# Nineteen Substitutions in a Nanobody Against L-Rhamnose Mutarotase

The target is a bacterial L-rhamnose mutarotase.

Target sequence: MARVGFTMKIKPEYREEYLKIHENVDHPLIDEYRRLGVNNYAIYLAEDGTLFAFLECDDFEAYKKAVEGSPNQKAWGTKVYHMFDIKPDQPGGLVMLTEAFHMDQKTP

Starting nanobody, numbered sequentially from its first residue: QVQLVESGGGLVQPGGRLRLSCAASGFLSDFLKVQWYRQSPGTERELVAAIYIGTDITDYGDSVKGRFTISRDNAKTTVYLEMNSLKPEDTATYYCSAGLWFTSYWGRGTQVTVSS

Predicted structure:
Amino acid sequence: MARVGFTMKIKPEYREEYLKIHENVDHPLIDEYRRLGVNNYAIYLAEDGTLFAFLECDDFEAYKKAVEGSPNQKAWGTKVYHMFDIKPDQPGGLVMLTEAFHMDQKTP
Amino acid sequence: QVQLVESGGGLVQPGGRLRLSCAASGFLSDFLKVQWYRQSPGTERELVAAIYIGTDITDYGDSVKGRFTISRDNAKTTVYLEMNSLKPEDTATYYCSAGLWFTSYWGRGTQVTVSS
């Protein structure tokens, strides 16, 4: 299980809409992420539109390939893709981060 | 396999008009976006126009706003770029691009030359 951090960026004018639509992310998409082994997926949004994302999975590149062909990911994309400032398929659109620190969970 | 074929380029006088077409080998509904880019020798490729599939929201580069219009046909395989009031600065190779979240597909380009 690898920890993955990355950034993306939406246009700041979509900040409120982005937050609202993420109150009810498509259930089939979430079920698919779970089947793909994605855990602890969280996205944080800064005032300037920068998204900070964290998730855990075994292979992030394999996860991206699997969701790329997914009807569920496509359906979600039609709702949110236009909000992105630099699109994730372009240089600088999805920027991988280096983990600087992780505090382990308490052991029993 | 995704294939994109641009057409409609050519030589035109300043103030003229052209219509570019981008024919996809499949349905546009398979993509999240279709975009037109252009590139002149010695420059980086620049975004000209975008249409986002599903919403039909459009974006334009600042230098072409009000002069260019991106649209798609309802038969759902072709995207157009209507170019009006063409200037010498619009001379470039124009590329169609279609994309998903993490993957882009590109055509080979069509030349537009605006010259007296």

Every structure and every outcome below was computed, not measured in a laboratory, so statements about binding are predictions and not experimental findings.

## 1. G54R

The first template was the starting nanobody. The substitution G54R fell in CDR2, the binder's second variable loop, where G54 made no steady contact with the target. Arginine put a long, positively charged side chain where there had been none.

The variant came out far behind the template in the prediction, and G54 was kept. The model did not settle on a position for R54, so the contacts do not explain the size of the drop. The bulk of the new side chain may have been hard to accommodate.

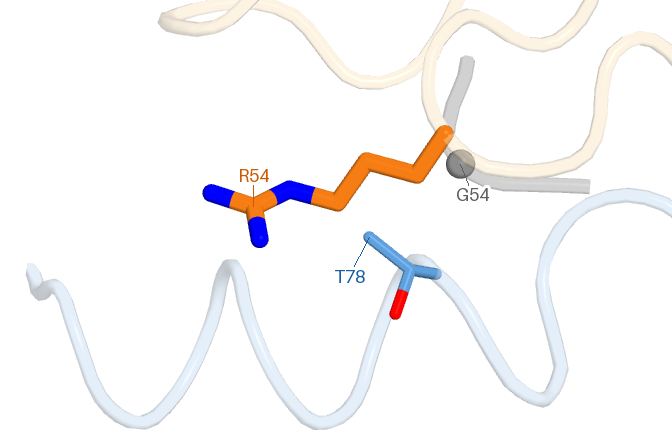
Close-up of G54R, with the old side chain in gray, the new one in orange and the target's T78 in blue. Only one of the repeated predictions is pictured each time, with dashes for its possible hydrogen bonds; the discussion ignores those that don't recur across predictions.

## 2. F102D

F102 sits in CDR3, the third variable loop. In the template its ring packed against the target's K64, E68, P88 and L94, while its backbone hydrogen-bonded to E68. The substitution F102D replaced that large, greasy ring with a small, negatively charged side chain.

D102 was predicted to bind far worse, and the template stood. No reliable placement emerged for the new side chain. A likely reason is that aspartate cannot replace the ring's packing and brings a negative charge close to the target's own acidic E68.

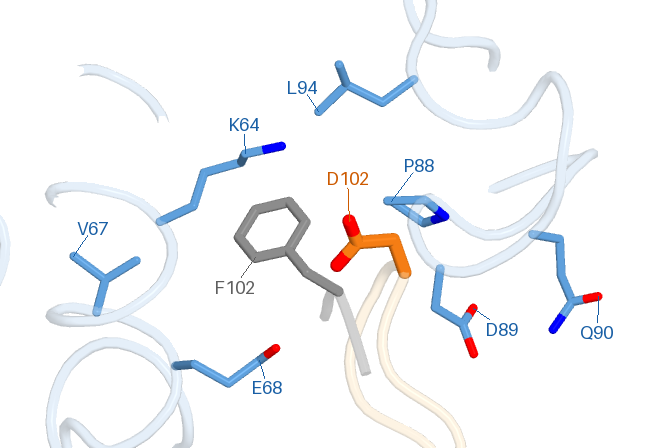
Close-up of F102D, the variant laid onto the earlier design's pose, with the target's K64, V67, E68, P88, D89, Q90 and L94.

## 3. I57N

I57, in CDR2, packed on H82, a residue in one of the target's helices. The substitution I57N exchanged a branched hydrocarbon side chain for a polar amide.

In the prediction this variant fell behind, so I57 remained. N57 still lay against H82, which means the list of contacts alone does not account for the loss. The contact may simply be worth more when the binder's side of it is hydrophobic.

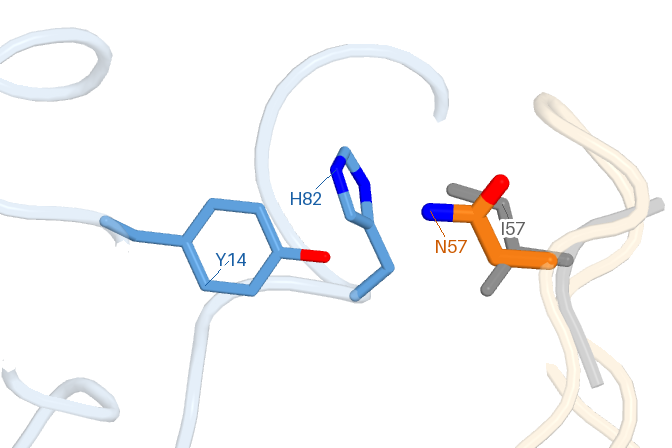
Close-up of I57N, with the target's Y14 and H82.

## 4. W101F

W101, in CDR3, had the broadest set of contacts in the template. It packed on the target's Q73, G77, V80, Y81, F84 and P88, and its side chain hydrogen-bonded to the backbone of Q73. Its own backbone bonded to E68 and to the backbone of D89. The substitution W101F kept an aromatic ring but made it smaller and removed the indole nitrogen.

The phenylalanine variant was predicted to bind worse, and W101 stayed in the template. F101 still packed on Y81, F84 and P88 and kept the backbone pairing with D89, but it lost touch with Q73, G77 and V80. The smaller ring probably filled less of this surface, and it had no polar group to offer Q73.

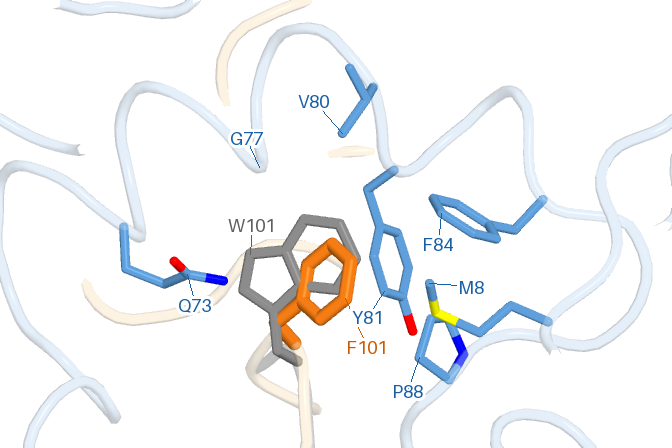
Close-up of W101F, with the target's M8, Q73, G77, V80, Y81, F84 and P88.

## 5. S29G

S29, in CDR1, met the target through its backbone, which hydrogen-bonded to K74. The substitution S29G removed the small hydroxyl side chain and left the backbone in place.

The two designs came out level in the prediction, and the template was left unchanged. G29 kept the backbone bond to K74, and only minor packing contacts shifted elsewhere. The result fits a position where the serine side chain was contributing little.

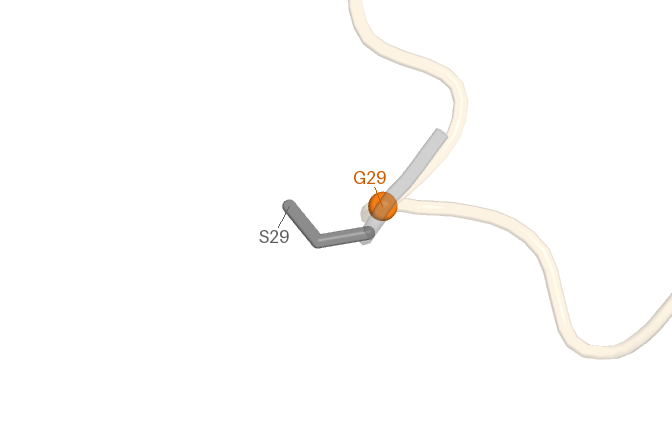
Close-up of S29G, where no target residue lies close enough to be drawn.

## 6. D59V

D59, in CDR2, formed a salt bridge with K11, a lysine in a loop of the target. The substitution D59V put an uncharged, hydrophobic side chain in its place.

V59 came out behind in the prediction, and D59 was retained. The model gave no dependable position for the valine. Losing the negative charge that had faced K11 is the likeliest reason.

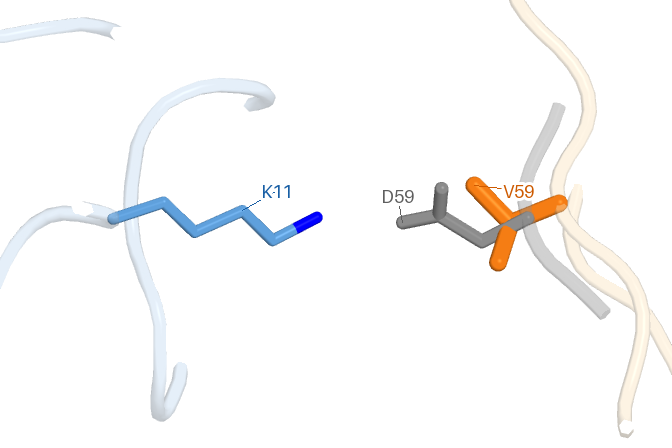
Close-up of D59V, with the target's K11.

## 7. W101L

This step returned to W101, whose ring packed across the target's Q73, G77, V80, Y81, F84 and P88 and whose side chain bonded to the backbone of Q73. The substitution W101L kept the position hydrophobic but gave up aromaticity altogether.

Leucine was predicted to bind worse than the template, which again kept its tryptophan. The new side chain had no settled placement. Together with W101F, this suggests that greasy character alone is not enough here and that the size of tryptophan matters.

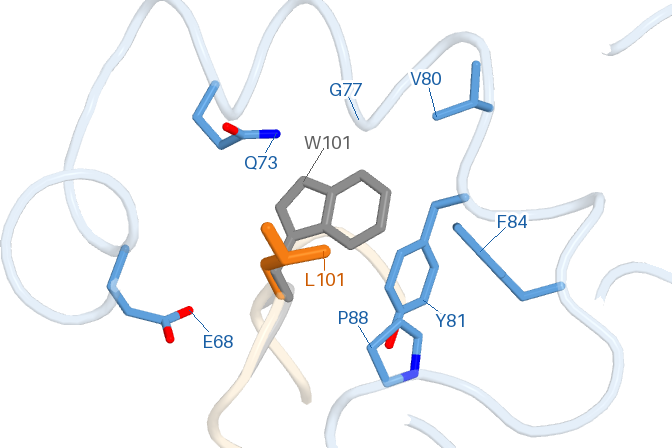
Close-up of W101L, with the target's E68, Q73, G77, V80, Y81, F84 and P88.

## 8. K33Y

K33, in CDR1, packed on the target's Y81, hydrogen-bonded to it and formed a salt bridge with D89. The substitution K33Y traded a flexible, positively charged chain for an aromatic ring carrying a hydroxyl.

The tyrosine variant came out ahead in the prediction and became the new template, so Y33 was carried forward. Y33 packed on Y81, K87 and D89 and hydrogen-bonded to D89 and Q90. The gain came despite the loss of a salt bridge, perhaps because a flat ring covers Y81 and K87 better than a lysine chain does.

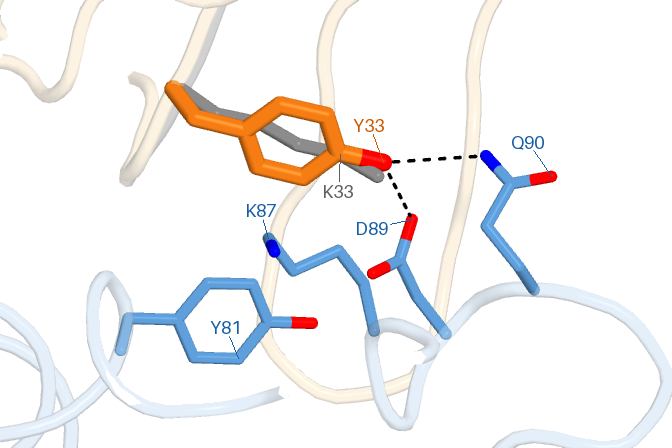
Close-up of K33Y, with the target's Y81, K87, D89 and Q90.

## 9. Y52N

Y52, in CDR2, packed on the target's Y81, H82 and K87 and also hydrogen-bonded to K87. The substitution Y52N replaced this aromatic side chain with a short polar one.

N52 was predicted to bind far worse, and the template kept Y52. The asparagine made only slight contact with T78 and Y81. W101 also lost its side-chain bond to the backbone of Q73, so the disturbance reached beyond the substituted position. The missing ring is the probable cause.

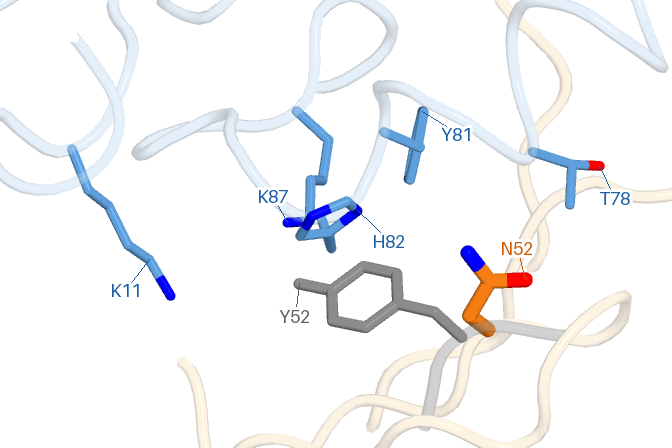
Close-up of Y52N, with the target's K11, T78, Y81, H82 and K87.

## 10. D59W

D59 still held its salt bridge with the target's K11. Where step 6 had tried a medium-sized hydrophobic residue, the substitution D59W tried a large aromatic one.

This variant, too, came out behind in the prediction, and D59 stayed. W59 made little more than passing contact with K11. Valine and tryptophan differ greatly in size but both lack a negative charge, which strengthens the inference that charge is what this position supplies.

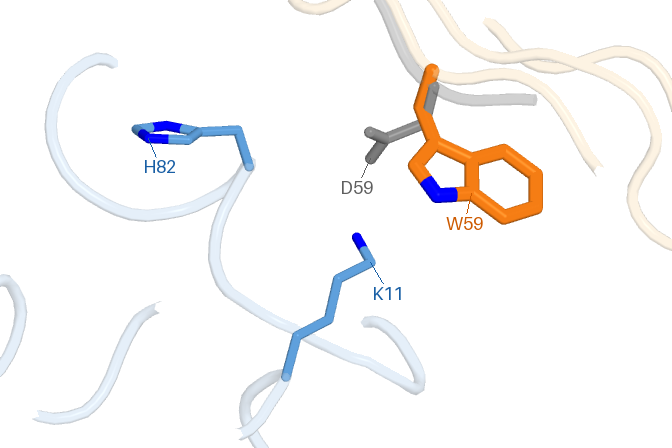
Close-up of D59W, with the target's K11 and H82.

## 11. Y52R

Y52 was tested again, with its ring against the target's Y81, H82 and K87 and its hydrogen bond to K87 intact in the template. The substitution Y52R brought in a long side chain with a positive charge.

The arginine variant was predicted to bind far worse, so Y52 remained. The model could not place R52 with confidence. Neither a short polar residue nor a long charged one made up for the lost aromatic ring, and a positive charge near K87 may be unwelcome as well.

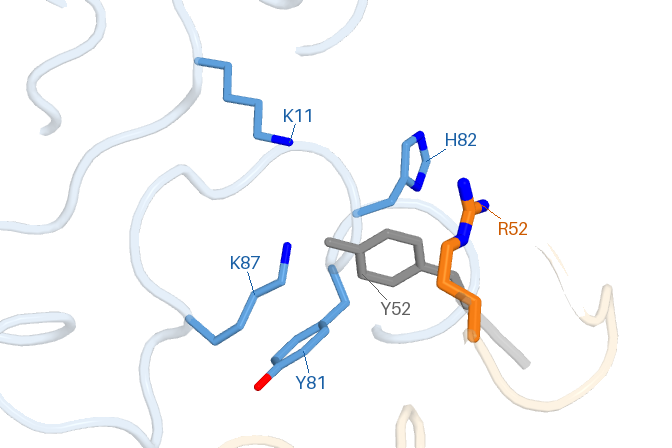
Close-up of Y52R, with the target's K11, Y81, H82 and K87.

## 12. Y33F

Y33, carried forward from step 8, packed on the target's Y81, K87 and D89 and hydrogen-bonded to D89 and Q90. The substitution Y33F removed only the hydroxyl, which makes it a test of what the ring does by itself.

The prediction barely separated the two, and Y33 was kept. F33 still packed on Y81 and K87, but its hydrogen bonds to D89 and Q90 were gone. That points to the ring, more than the hydroxyl, as the useful part of this side chain.

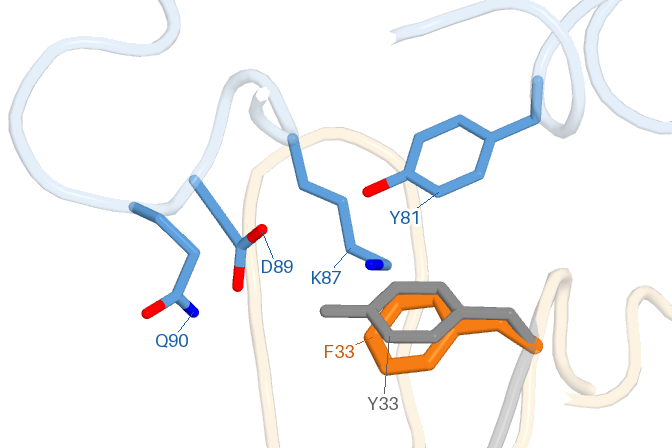
Close-up of Y33F, with the target's Y81, K87, D89 and Q90.

## 13. T55N

T55, in CDR2, only grazed T78 on one of the target's helices. The substitution T55N swapped a small hydroxyl side chain for a slightly longer one ending in an amide.

N55 was predicted to bind better, and the variant became the template, now carrying both Y33 and N55. The asparagine side chain hydrogen-bonded to the backbone of T78 and to H82. These new polar contacts, where there had been almost none, are the likely source of the gain.

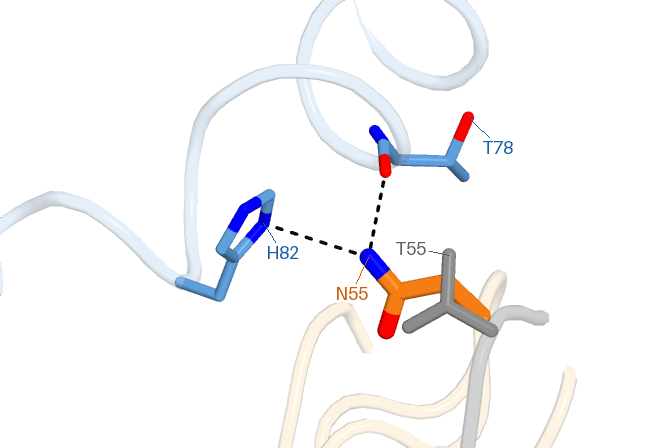
Close-up of T55N, with the target's T78 and H82.

## 14. S104G

S104, in CDR3, used its side chain to hydrogen-bond to D89, including that residue's backbone, and to Q90. The substitution S104G took the side chain away.

The outcome was about even, and S104 stayed in the template. G104 came only marginally near D89 and Q90. The serine's hydrogen bonds therefore seem to have added little to the predicted binding, possibly because polar groups at an interface also give up water to form them.

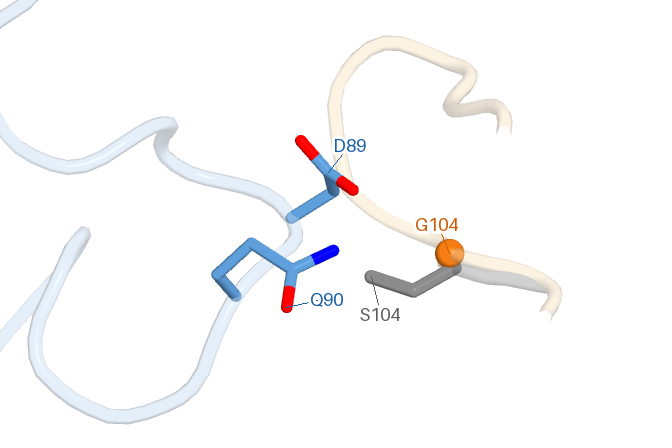
Close-up of S104G, with the target's D89 and Q90.

## 15. L100E

L100, in CDR3, packed on the target's E68, and its backbone hydrogen-bonded to Y81. The substitution L100E set a negatively charged side chain beside an acidic target residue.

Despite that pairing of like charges, the variant matched the template in the prediction, and L100 was retained. E100 kept the backbone bond to Y81. W101 and F102 both gained packing on V67, which might have offset the repulsion, though the contacts do not settle the matter.

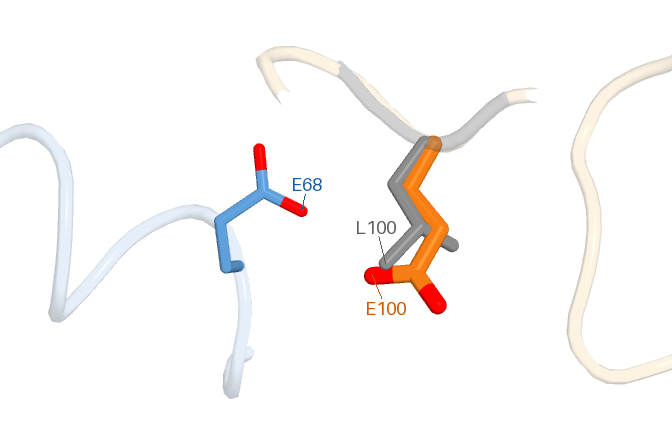
Close-up of L100E, with the target's E68.

## 16. W101F

The substitution W101F was repeated, now with Y33 and N55 in place. W101 packed on the target's Q73, W76, G77, V80, Y81, F84 and P88, and its side chain still bonded to the backbone of Q73.

Phenylalanine again came out behind in the prediction, and the template held. F101 kept Y81, F84, P88 and the backbone pairing with D89, but lost the contacts with Q73, W76, G77 and V80. The smaller ring probably left the same shortfall as in step 4.

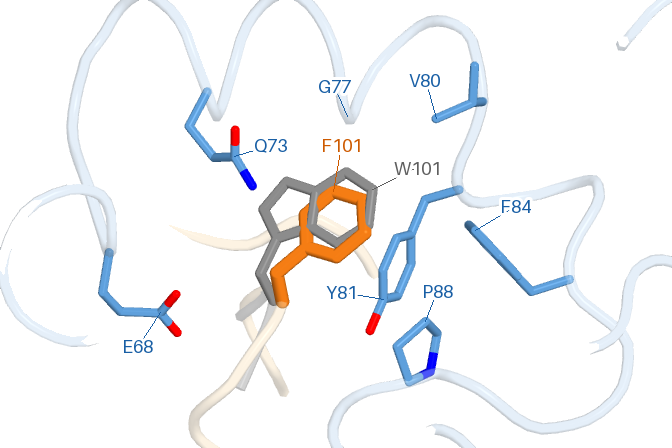
Close-up of W101F in the later template, with the target's E68, Q73, G77, V80, Y81, F84 and P88.

## 17. F31I

F31, in CDR1, lay at the margin of the interface, with only a faint contact to the target's K74. The substitution F31I replaced its ring with a smaller, branched hydrophobic side chain.

There was next to no difference in the prediction, and F31 remained. I31 had no steady contact with the target. With so little to lose, a neutral result is what one would expect.

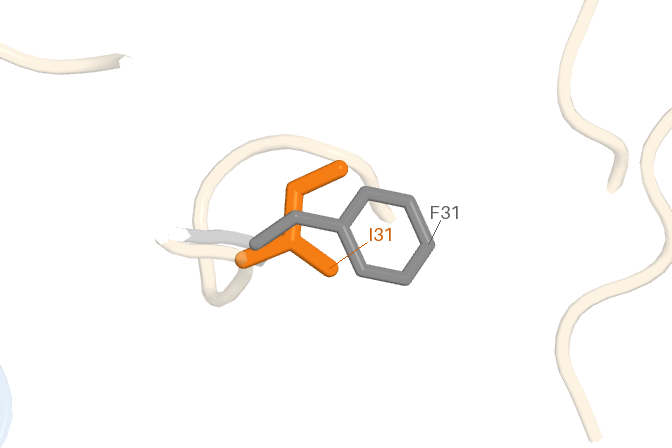
Close-up of F31I, where no target residue lies close enough to be drawn.

## 18. Y33K

The substitution Y33K restored the original lysine at position 33, this time alongside N55. Y33 had been packing on the target's Y81, K87 and D89 and hydrogen-bonding to D89 and Q90.

The lysine variant was predicted to bind worse, and Y33 stayed. K33 regained its salt bridge with D89 and its hydrogen bond to Y81, but no longer packed on K87. This mirrors step 8 and again suggests that the aromatic ring outweighs the salt bridge.

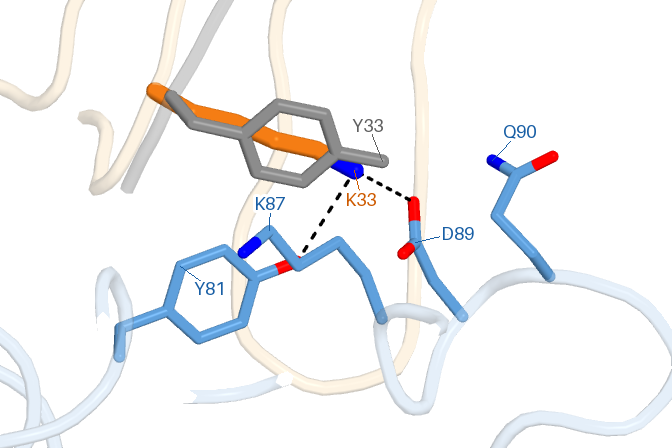
Close-up of Y33K, with the target's Y81, K87, D89 and Q90.

## 19. T103M

T103, in CDR3, hydrogen-bonded to the target's E68 through both its backbone and its side chain. The substitution T103M introduced a longer, flexible, hydrophobic side chain with no hydroxyl.

The prediction placed the variant level with the template, which was not changed. M103 made only light contact with E68 and D89. W101 gained a backbone bond to E68 and the binder's Q35 one to K87, which may have compensated for what was lost.

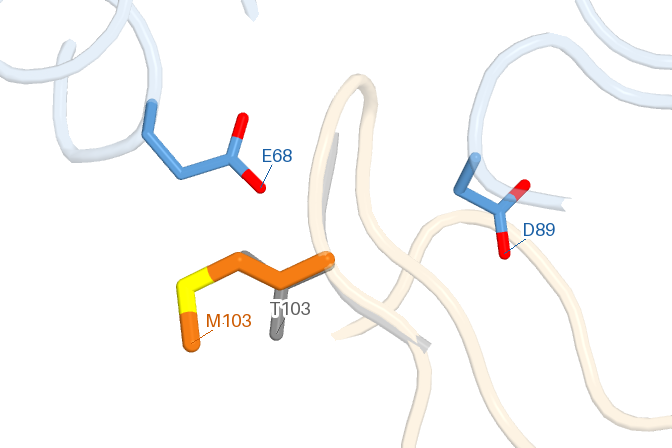
Close-up of T103M, with the target's E68 and D89.

## The final design

The best design was the template from step 13, the starting nanobody with K33Y and T55N. It was predicted to bind far better than the starting design, although the model's confidence in its interface was only moderate.

Final nanobody sequence: QVQLVESGGGLVQPGGRLRLSCAASGFLSDFLYVQWYRQSPGTERELVAAIYIGNDITDYGDSVKGRFTISRDNAKTTVYLEMNSLKPEDTATYYCSAGLWFTSYWGRGTQVTVSS

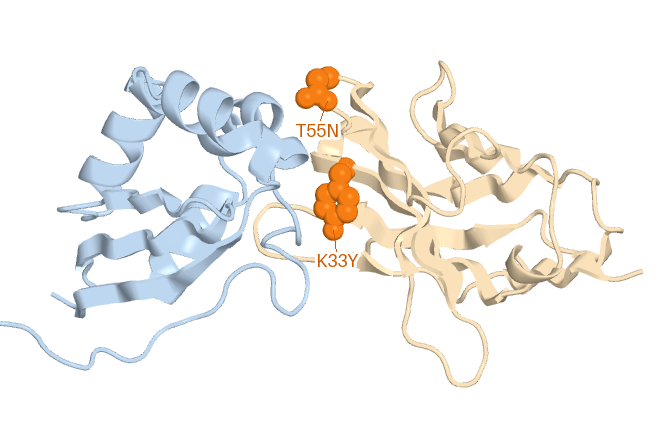
The whole final complex, with the target in pale blue, the binder in pale orange and the side chains that differ from the start as orange spheres.

## What this target wants from a binder

The predictions favor a binder that lays aromatic side chains over the target's helix around Y81 and the neighboring loop at K87 and P88. W101 is central: both phenylalanine and leucine fell short, so a full-sized tryptophan is the safest choice. Position 52 favors tyrosine, since asparagine and arginine both cost a great deal. Position 33 favors an aromatic ring, and tyrosine and phenylalanine served about equally well, while lysine lagged in both templates.

Around this core, position 59 appears to need a negative charge facing K11, although glutamate was never tried. Position 55 favors asparagine, which can hydrogen-bond to T78 and H82. Position 57 favors isoleucine over asparagine against H82, and position 102 favors phenylalanine over aspartate near E68. Each of these last three preferences rests on a single comparison.

Positions 29, 31, 100, 103 and 104 tolerated the one change tried at each, so they may offer room for other needs. The predictions advise against arginine at positions 52 and 54, an acid at 102, and giving up aromatic surface to gain a hydrogen bond or salt bridge at 33.